# Minibinder mutations against a protein arginine phosphatase

The target is the low molecular weight protein arginine phosphatase from Clostridia.

Target sequence: MKIIMVCTANTCRSPMAEVLMRDALFERKIQGVEVASAGVSAYSGSPAMYEAIETMDEYHLDLRYHVSKPLGAVWQEGSLVLCMTRSHLMAVKMMYPKADAHLLMEYAGLPGDIADPFSLGIASYRRCAADIWRAVNAIADNMMKQRS

Starting binder sequence: MTLLEKFEKLLKKAEALAAEMEATKDAKTFEKLQRKKLPISKKMLKVMKRADKELPKDNPEYQRVRELLKEDKHRMFRVVEAFLAQ

Structure prediction before any mutation:
């Protein structure tokens, strides 16, 4: 099983979502799940934004090895695609009309989008991380129920 | 000093900061406390990375360090969530 976290540039939100999802699965000893992240308008090879790295450091998660990727570079048919916003979901569906793609928060049973923290300061990244953390833990809990 | 003992010393400092964060309603004060916690969190990660390298996964010291790291992370998320909900 492969999960792909998607935002615009793959430098702010989706790198945090990737490591938070991977960590949620690790905590629950869920195996057989690959987690990746990508952007619908990403260049290859950019590091995560400093604020994303610092925010993940606060939670003992290391983003320093992250490199940005366009969605096509990580695409695998049958992947679960989890998008930060409705606009990202629309873009994924335009590129891959039959994709198993959802809004992250909605897939987790929660309201809203993951707002863009770019240029809004570290506090905005911390809000995104908290929202993502709630969502990925709810998803990982549901996966445990389906596997037990 | 063992890796667990090093981690426990860092955890005492982290717990004190978390308690201050839980008591704080002021956004500037809360952010200052988060900034004070950051170097402690980085040192905790370094200790965990050393434990990953030096200890077998079934070693009780390794398991305890990993569990305490998880507890600190979960507390920090809960503290941040509670603050944002105000």
């Amino acid at each position: 099983m492969k999960i792909i976290m998607v935002c615009t540039a793959n430098t702010c939100r989706s790198p945090m979502a990737e490591v938070l999802m991977r960590d949620a699965l690790f905590e629950r000893k869920i195996q057989g799940v690959e987690v990746a992240s990508a952007g619908v308008s990403a260049y290859s090879g950019s590091p995560a934004m400093y604020e994303a790295i610092e925010t993940m450091d606060e939670y003992h998660l290391d983003l320093r090895y992250h490199v940005s990727k366009p969605l096509g570079a990580v695409w695998q048919e049958g992947s679960l695609v989890l998008c930060m916003t409705r606009s990202h979901l629309m873009a994924v569906k335009m590129m891959y009309p039959k994709a198993d793609a959802h809004l992250l928060m909605e897939y987790a049973g929660l309201p809203g989008d993951i707002a863009d923290p770019f240029s809004l300061g570290i506090a905005s990244y911390r809000r995104c991380a908290a929202d993502i953390w709630r969502a990925v833990n709810a998803i990982a809990d549901n996966m445990m129920k389906q596997r037990s | 000093m063992t890796l667990l003992e090093k981690f426990e010393k860092l955890l005492k400092k982290a717990e004190a900061l978390a308690a201050e964060m839980e008591a704080t309603k002021d956004a500037k004060t809360f952010e200052k406390l988060q900034r004070k916690k950051l170097p402690i969190s980085k040192k905790m990660l370094k200790v965990m990375k050393r434990a990953d390298k030096e200890l077998p996964k079934d070693n009780p010291e390794y398991q305890r360090v990993r569990e305490l790291l998880k507890e600190d992370k979960h507390r920090m998320f809960r503290v941040v969530e509670a603050f944002l909900a105000q």

Every structure and every effect on binding described here is predicted by computer, not measured.

## Polar contacts with the target's acidic surface

The first mutation, K73E, replaces a lysine on binder helix 3 that forms salt bridges with target Asp23 and Glu27 and rests against Tyr59. The mutant is predicted to bind far more weakly than its parent, the starting design. It cannot be placed reliably on the target, probably because a carboxylate now faces two acidic side chains.

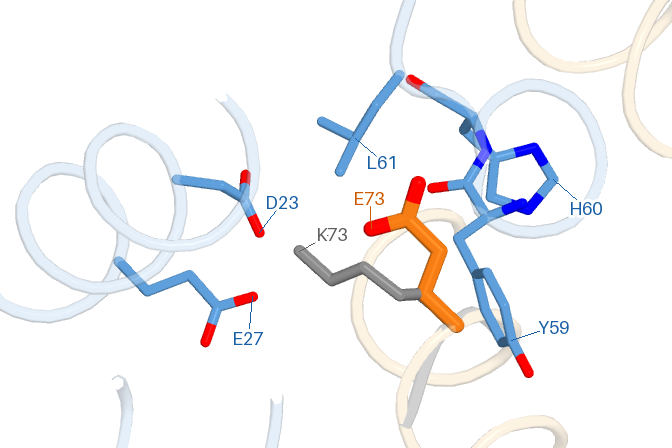
K73E laid onto the parent's pose near target Asp23, Glu27 and Tyr59, with the old side chain gray, the new one orange and target residues blue. Dashes in these pictures mark polar contacts in a single prediction; only those that persist from model to model count as bonds in the text.

S41D changes a helix 2 serine that hydrogen-bonds to the backbone of target Glu58 and, through its own backbone, to His60. This mutant underperforms in silico. Aspartate still touches both residues but makes neither hydrogen bond, and binder Leu38 loses contact with target Asp57. A larger, negative side chain likely fits poorly against this acidic stretch.

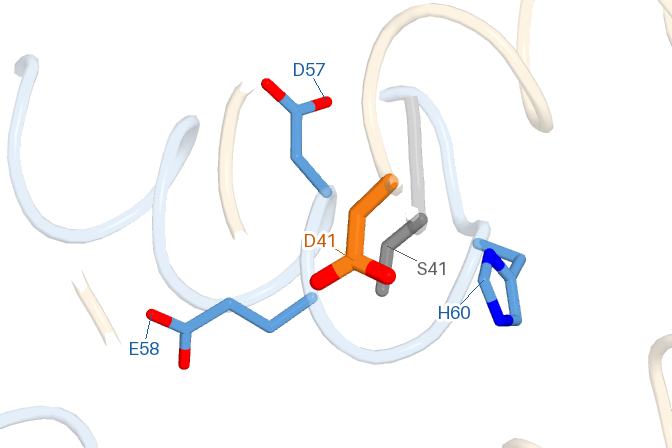
S41D beside target Asp57, Glu58 and His60.

R35A removes a helix 2 arginine that pairs with target Glu54. The prediction comes out about level, and the parent is kept. Alanine makes no lasting contact, which suggests that the salt bridge contributes little.

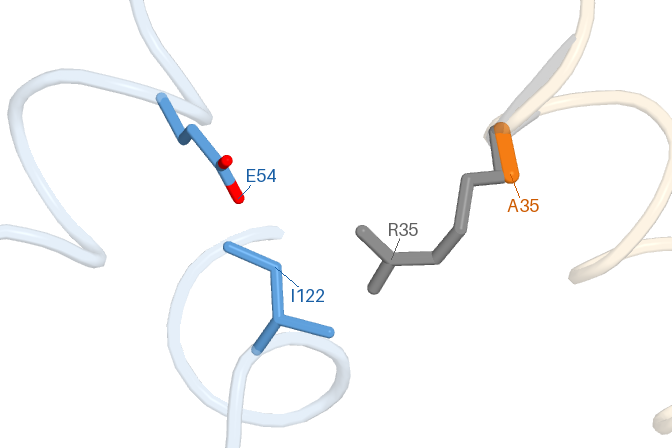
R35A with target Glu54 and Ile122.

## The rim near target Arg126 and Arg127

On helix 3, L84I alters a leucine lying against target Arg127. By the score, little changes. Isoleucine keeps that contact, and binder His74 gains one with target Trp133. Either branching pattern seems acceptable here, but the mutation is not carried forward.

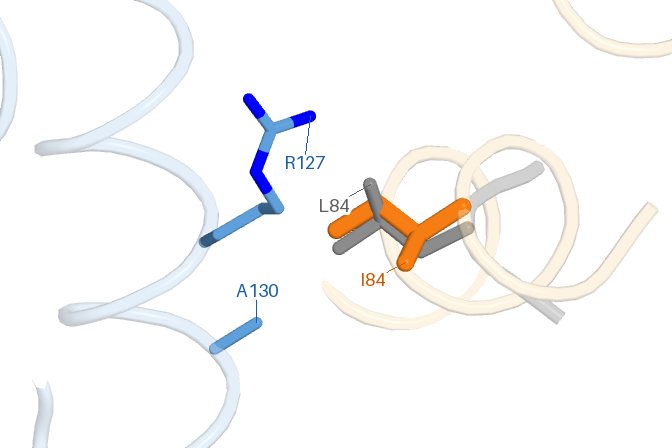
L84I next to target Arg127 and Ala130.

E31R reverses the charge of a helix 2 glutamate that only grazes target Arg126. The mutant performs much like the parent in silico and is set aside. The arginine finds no stable partner, so the position is probably too peripheral to matter much.

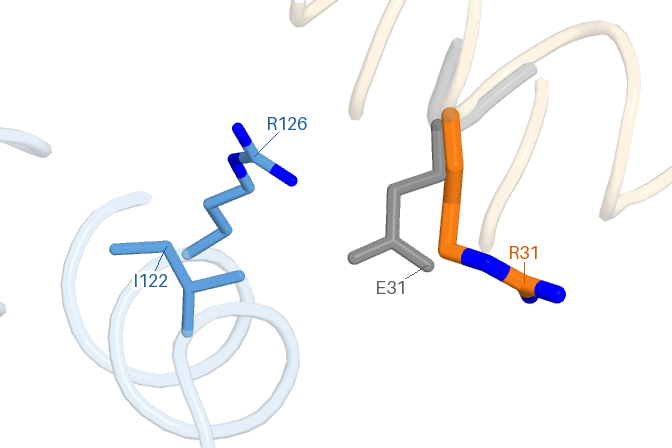
E31R near target Ile122 and Arg126.

L84K puts lysine in place of the leucine that touches target Arg127. It comes out far behind in the prediction. Lysine does not stay on the target, binder Gln34 loses its hydrogen bond to target Arg126, and binder Leu38 parts from target Asp57 and Glu58. Repulsion from the target's arginines may shift the binder enough to disturb helix 2.

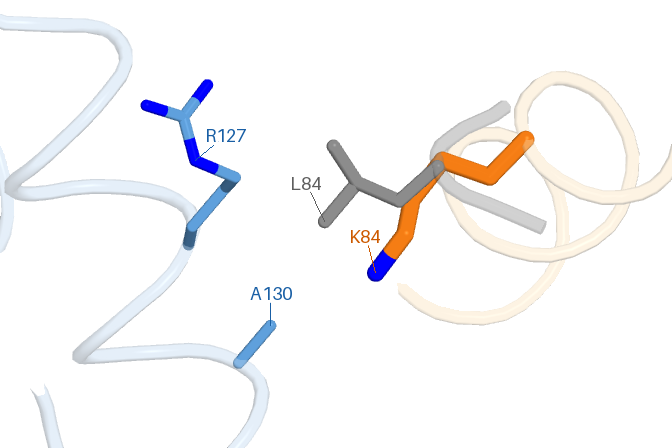
L84K with target Arg127 and Ala130.

## The hydrophobic patch around target Tyr59

F77L changes the helix 3 phenylalanine that sits among target Leu20, Tyr59, Ala130 and Trp133. The mutant is far inferior by the score. No dependable binding arrangement emerges. Although leucine is hydrophobic, it presumably lacks the size and flat face needed to cover this patch.

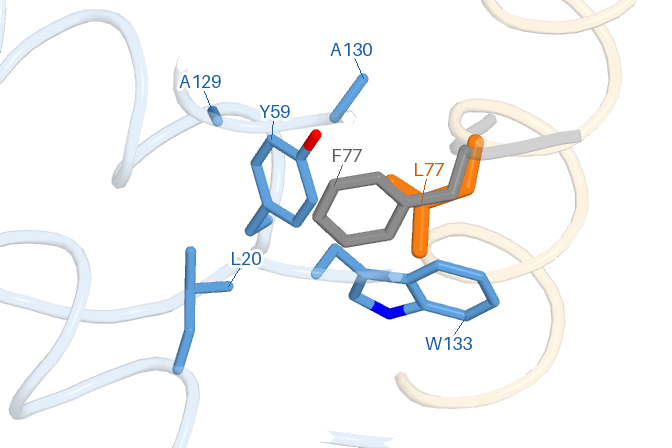
F77L among target Leu20, Tyr59, Ala130 and Trp133.

F77Q offers the same target residues an amide in place of the ring. Predicted binding is much weaker, and the starting design remains the parent. The binder's placement is again uncertain. Burying a polar group is costly, but the leucine result suggests that losing the ring is damaging enough.

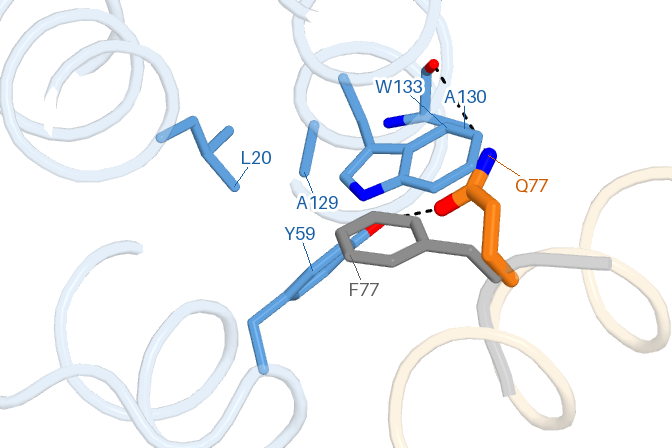
F77Q facing target Leu20, Tyr59, Ala130 and Trp133.

## Helix 2 and the adjoining rim

L38I reshapes a helix 2 leucine that lies across target Glu54, Asp57 and Glu58. The mutant underperforms by a wide margin in silico. Isoleucine retains the Glu54 and Glu58 contacts, and the loss of Asp57 hardly explains so large an effect. Branching closer to the backbone may fit this surface poorly.

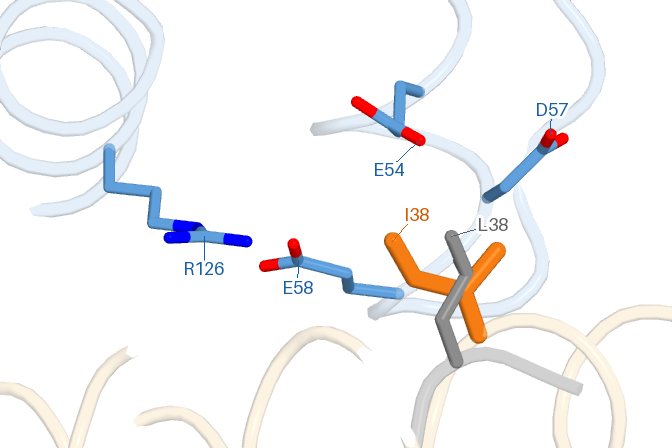
L38I against target Glu54, Asp57 and Glu58.

K42Q neutralizes a helix 2 lysine that touches target Asp57 and sits near the positive charge of target Arg64. The mutant is predicted to bind more tightly and becomes the parent. Glutamine stays against Asp57 and adds a hydrogen bond to it, so the gain plausibly combines that bond with relief from repulsion. Binder Leu38 loses its contact with target Asp57, which therefore appears dispensable.

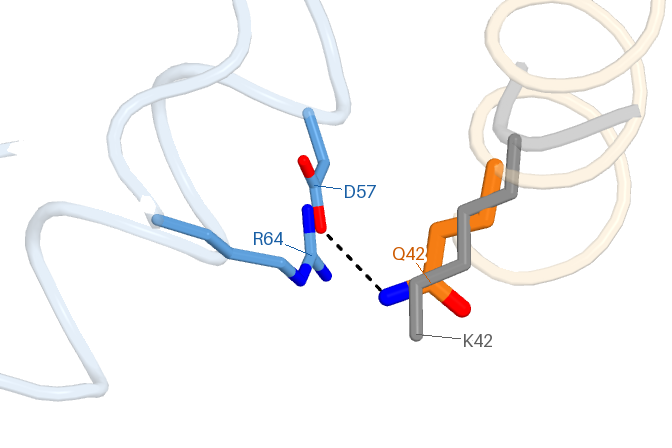
K42Q with target Asp57 and Arg64.

L84I is now made in the K42Q parent, where binder Leu84 still meets target Arg127. The two designs are about equal by the score, and leucine stays. Isoleucine preserves the contact. Elsewhere, binder Arg35 and Lys37 form salt bridges with target Glu54 and Glu58, respectively, while Arg35 also nears target Arg126. These charge effects may be small or may cancel.

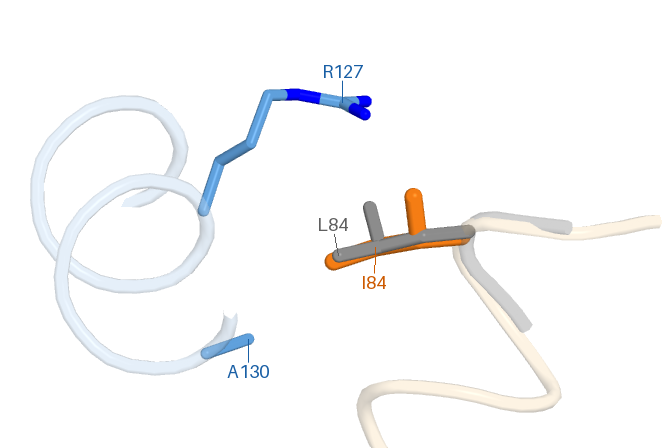
L84I beside target Arg127 and Ala130.

L38F enlarges the helix 2 leucine, which in this parent touches target Glu54. The mutant falls far behind in the prediction. Phenylalanine reaches target Asp57 and Glu58 as well as Glu54, so the contacts alone do not explain the drop. Taken with L38I, the result suggests that leucine's particular shape matters more than a wider footprint.

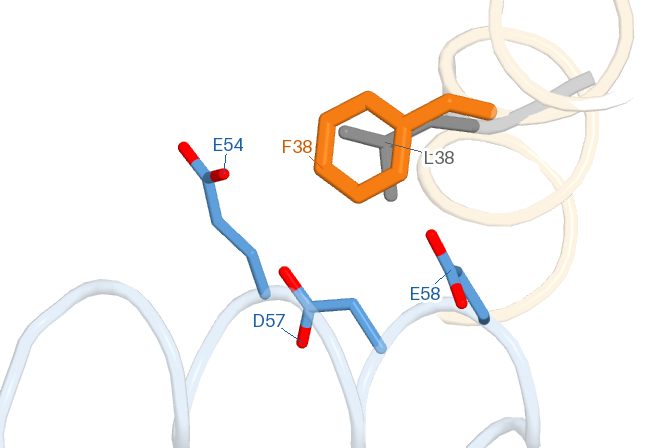
L38F over target Glu54, Asp57 and Glu58.

Q34M replaces a helix 2 glutamine that leans on target Arg126 and hydrogen-bonds to it. This mutant outperforms the parent in silico, making Q34M/K42Q the new parent. Methionine gives up the hydrogen bond and lies against both target Glu58 and Arg126, where its flexible, nonpolar chain probably suits their aliphatic stems. Binder His74 loses some contact with target Glu27. Binder Arg35 and Lys37 gain the same interactions they gained, without benefit, in the second L84I mutant, so methionine's own fit is the likelier cause.

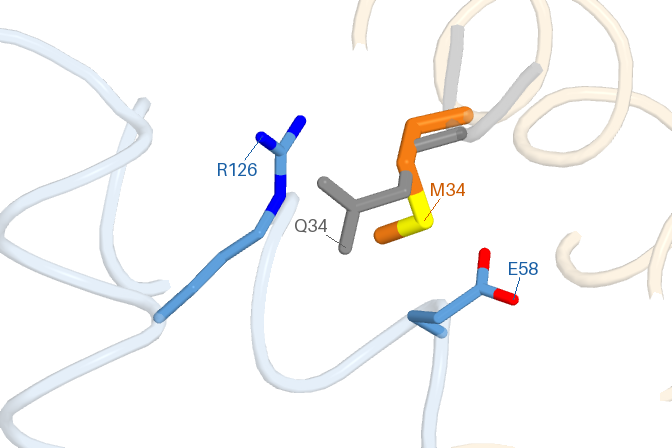
Q34M with target Glu58 and Arg126.

## Contacts around the perimeter

R66L exchanges a helix 3 arginine that rests on target Phe26. Predicted binding is essentially unchanged, and the parent stands. Leucine only brushes the ring, implying that little depends on this contact.

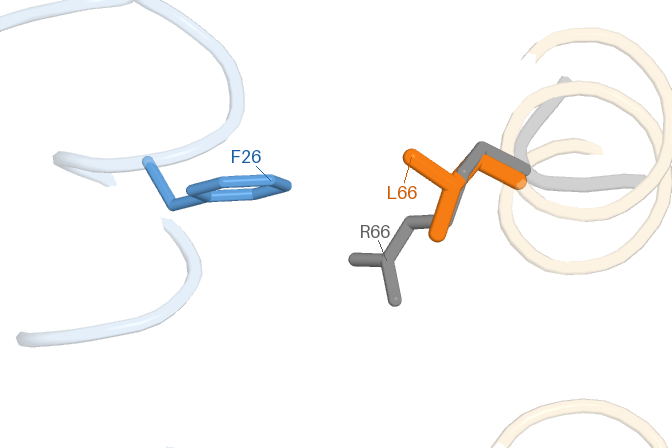
R66L near target Phe26.

D72T replaces the helix 3 aspartate that hydrogen-bonds to target His60. The mutant comes out even in the prediction and is not kept. Threonine scarcely reaches His60, and binder Glu81 loses its salt bridge to target Arg134. Meanwhile, binder His74 settles against target Glu27 and Trp133, and binder Arg35 moves away from target Arg126. The gains may offset the losses.

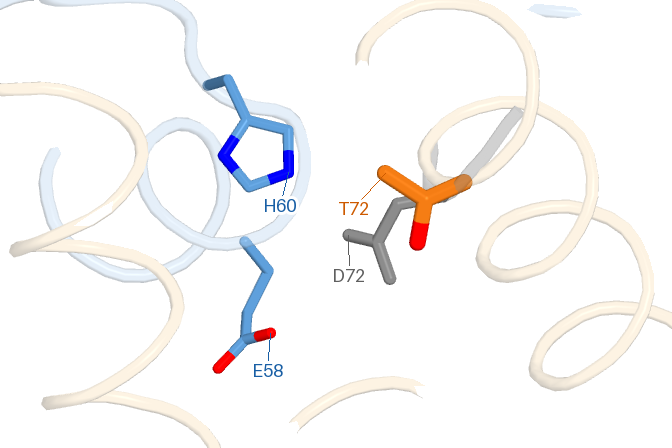
D72T beside target Glu58 and His60.

R35V removes the helix 2 arginine that now pairs with target Glu54 while lying close to target Arg126. The mutant is neither superior nor inferior by the score, so arginine stays. Like alanine earlier, valine makes no persistent contact, supporting the view that this arginine has little net value.

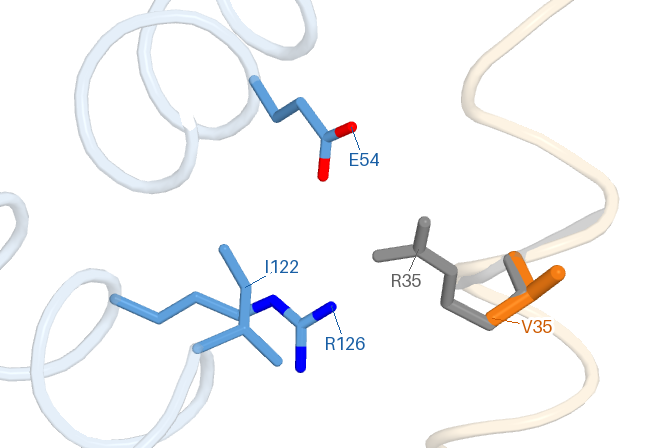
R35V with target Glu54, Ile122 and Arg126.

L84Q substitutes a neutral, polar side chain for the helix 3 leucine on target Arg127. It roughly matches the parent in silico and is not adopted. Glutamine keeps the contact, while binder Glu81 shifts from target Trp133 to Ala130. Since leucine, isoleucine and glutamine are all tolerated, lysine's penalty probably comes from its charge.

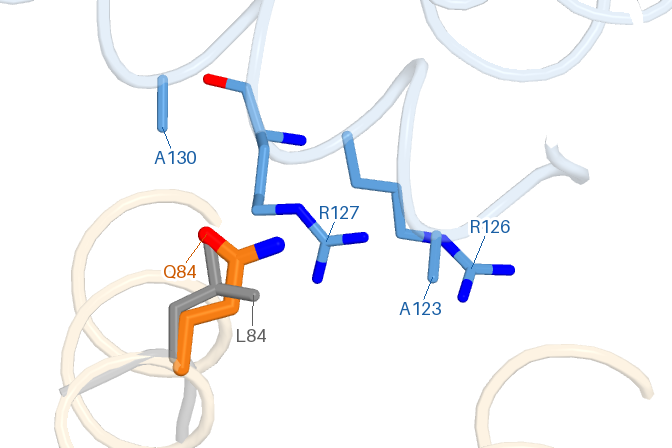
L84Q near target Arg126, Arg127 and Ala130.

## The whole interface

The best design overall is Q34M/K42Q, which has a confidently modelled interface and is predicted to bind more tightly than the starting binder.

Final binder sequence: MTLLEKFEKLLKKAEALAAEMEATKDAKTFEKLMRKKLPISQKMLKVMKRADKELPKDNPEYQRVRELLKEDKHRMFRVVEAFLAQ

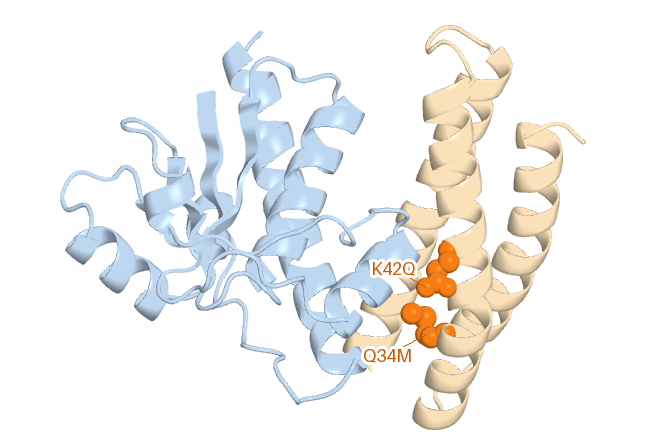
The final complex, with the target pale blue, the binder pale orange and the Q34M/K42Q side chains shown as orange spheres.

On binder helix 3, the predictions favor an aromatic Phe77 against target Leu20, Tyr59, Ala130 and Trp133, and a positive Lys73 paired with target Asp23 and Glu27. On helix 2, they favor leucine at position 38 and a small, hydrogen-bonding serine at 41. They also prefer a neutral glutamine at 42, near target Asp57 and Arg64, and a flexible, nonpolar methionine at 34, against target Glu58 and Arg126.

Binder positions 31, 35, 66 and 72 tolerate the substitutions tried, and 84 accepts the uncharged ones. The changes to avoid, by these predictions, are negative charge at 41 or 73, positive charge at 42 or 84, isoleucine or phenylalanine at 38, and loss of the aromatic ring at 77.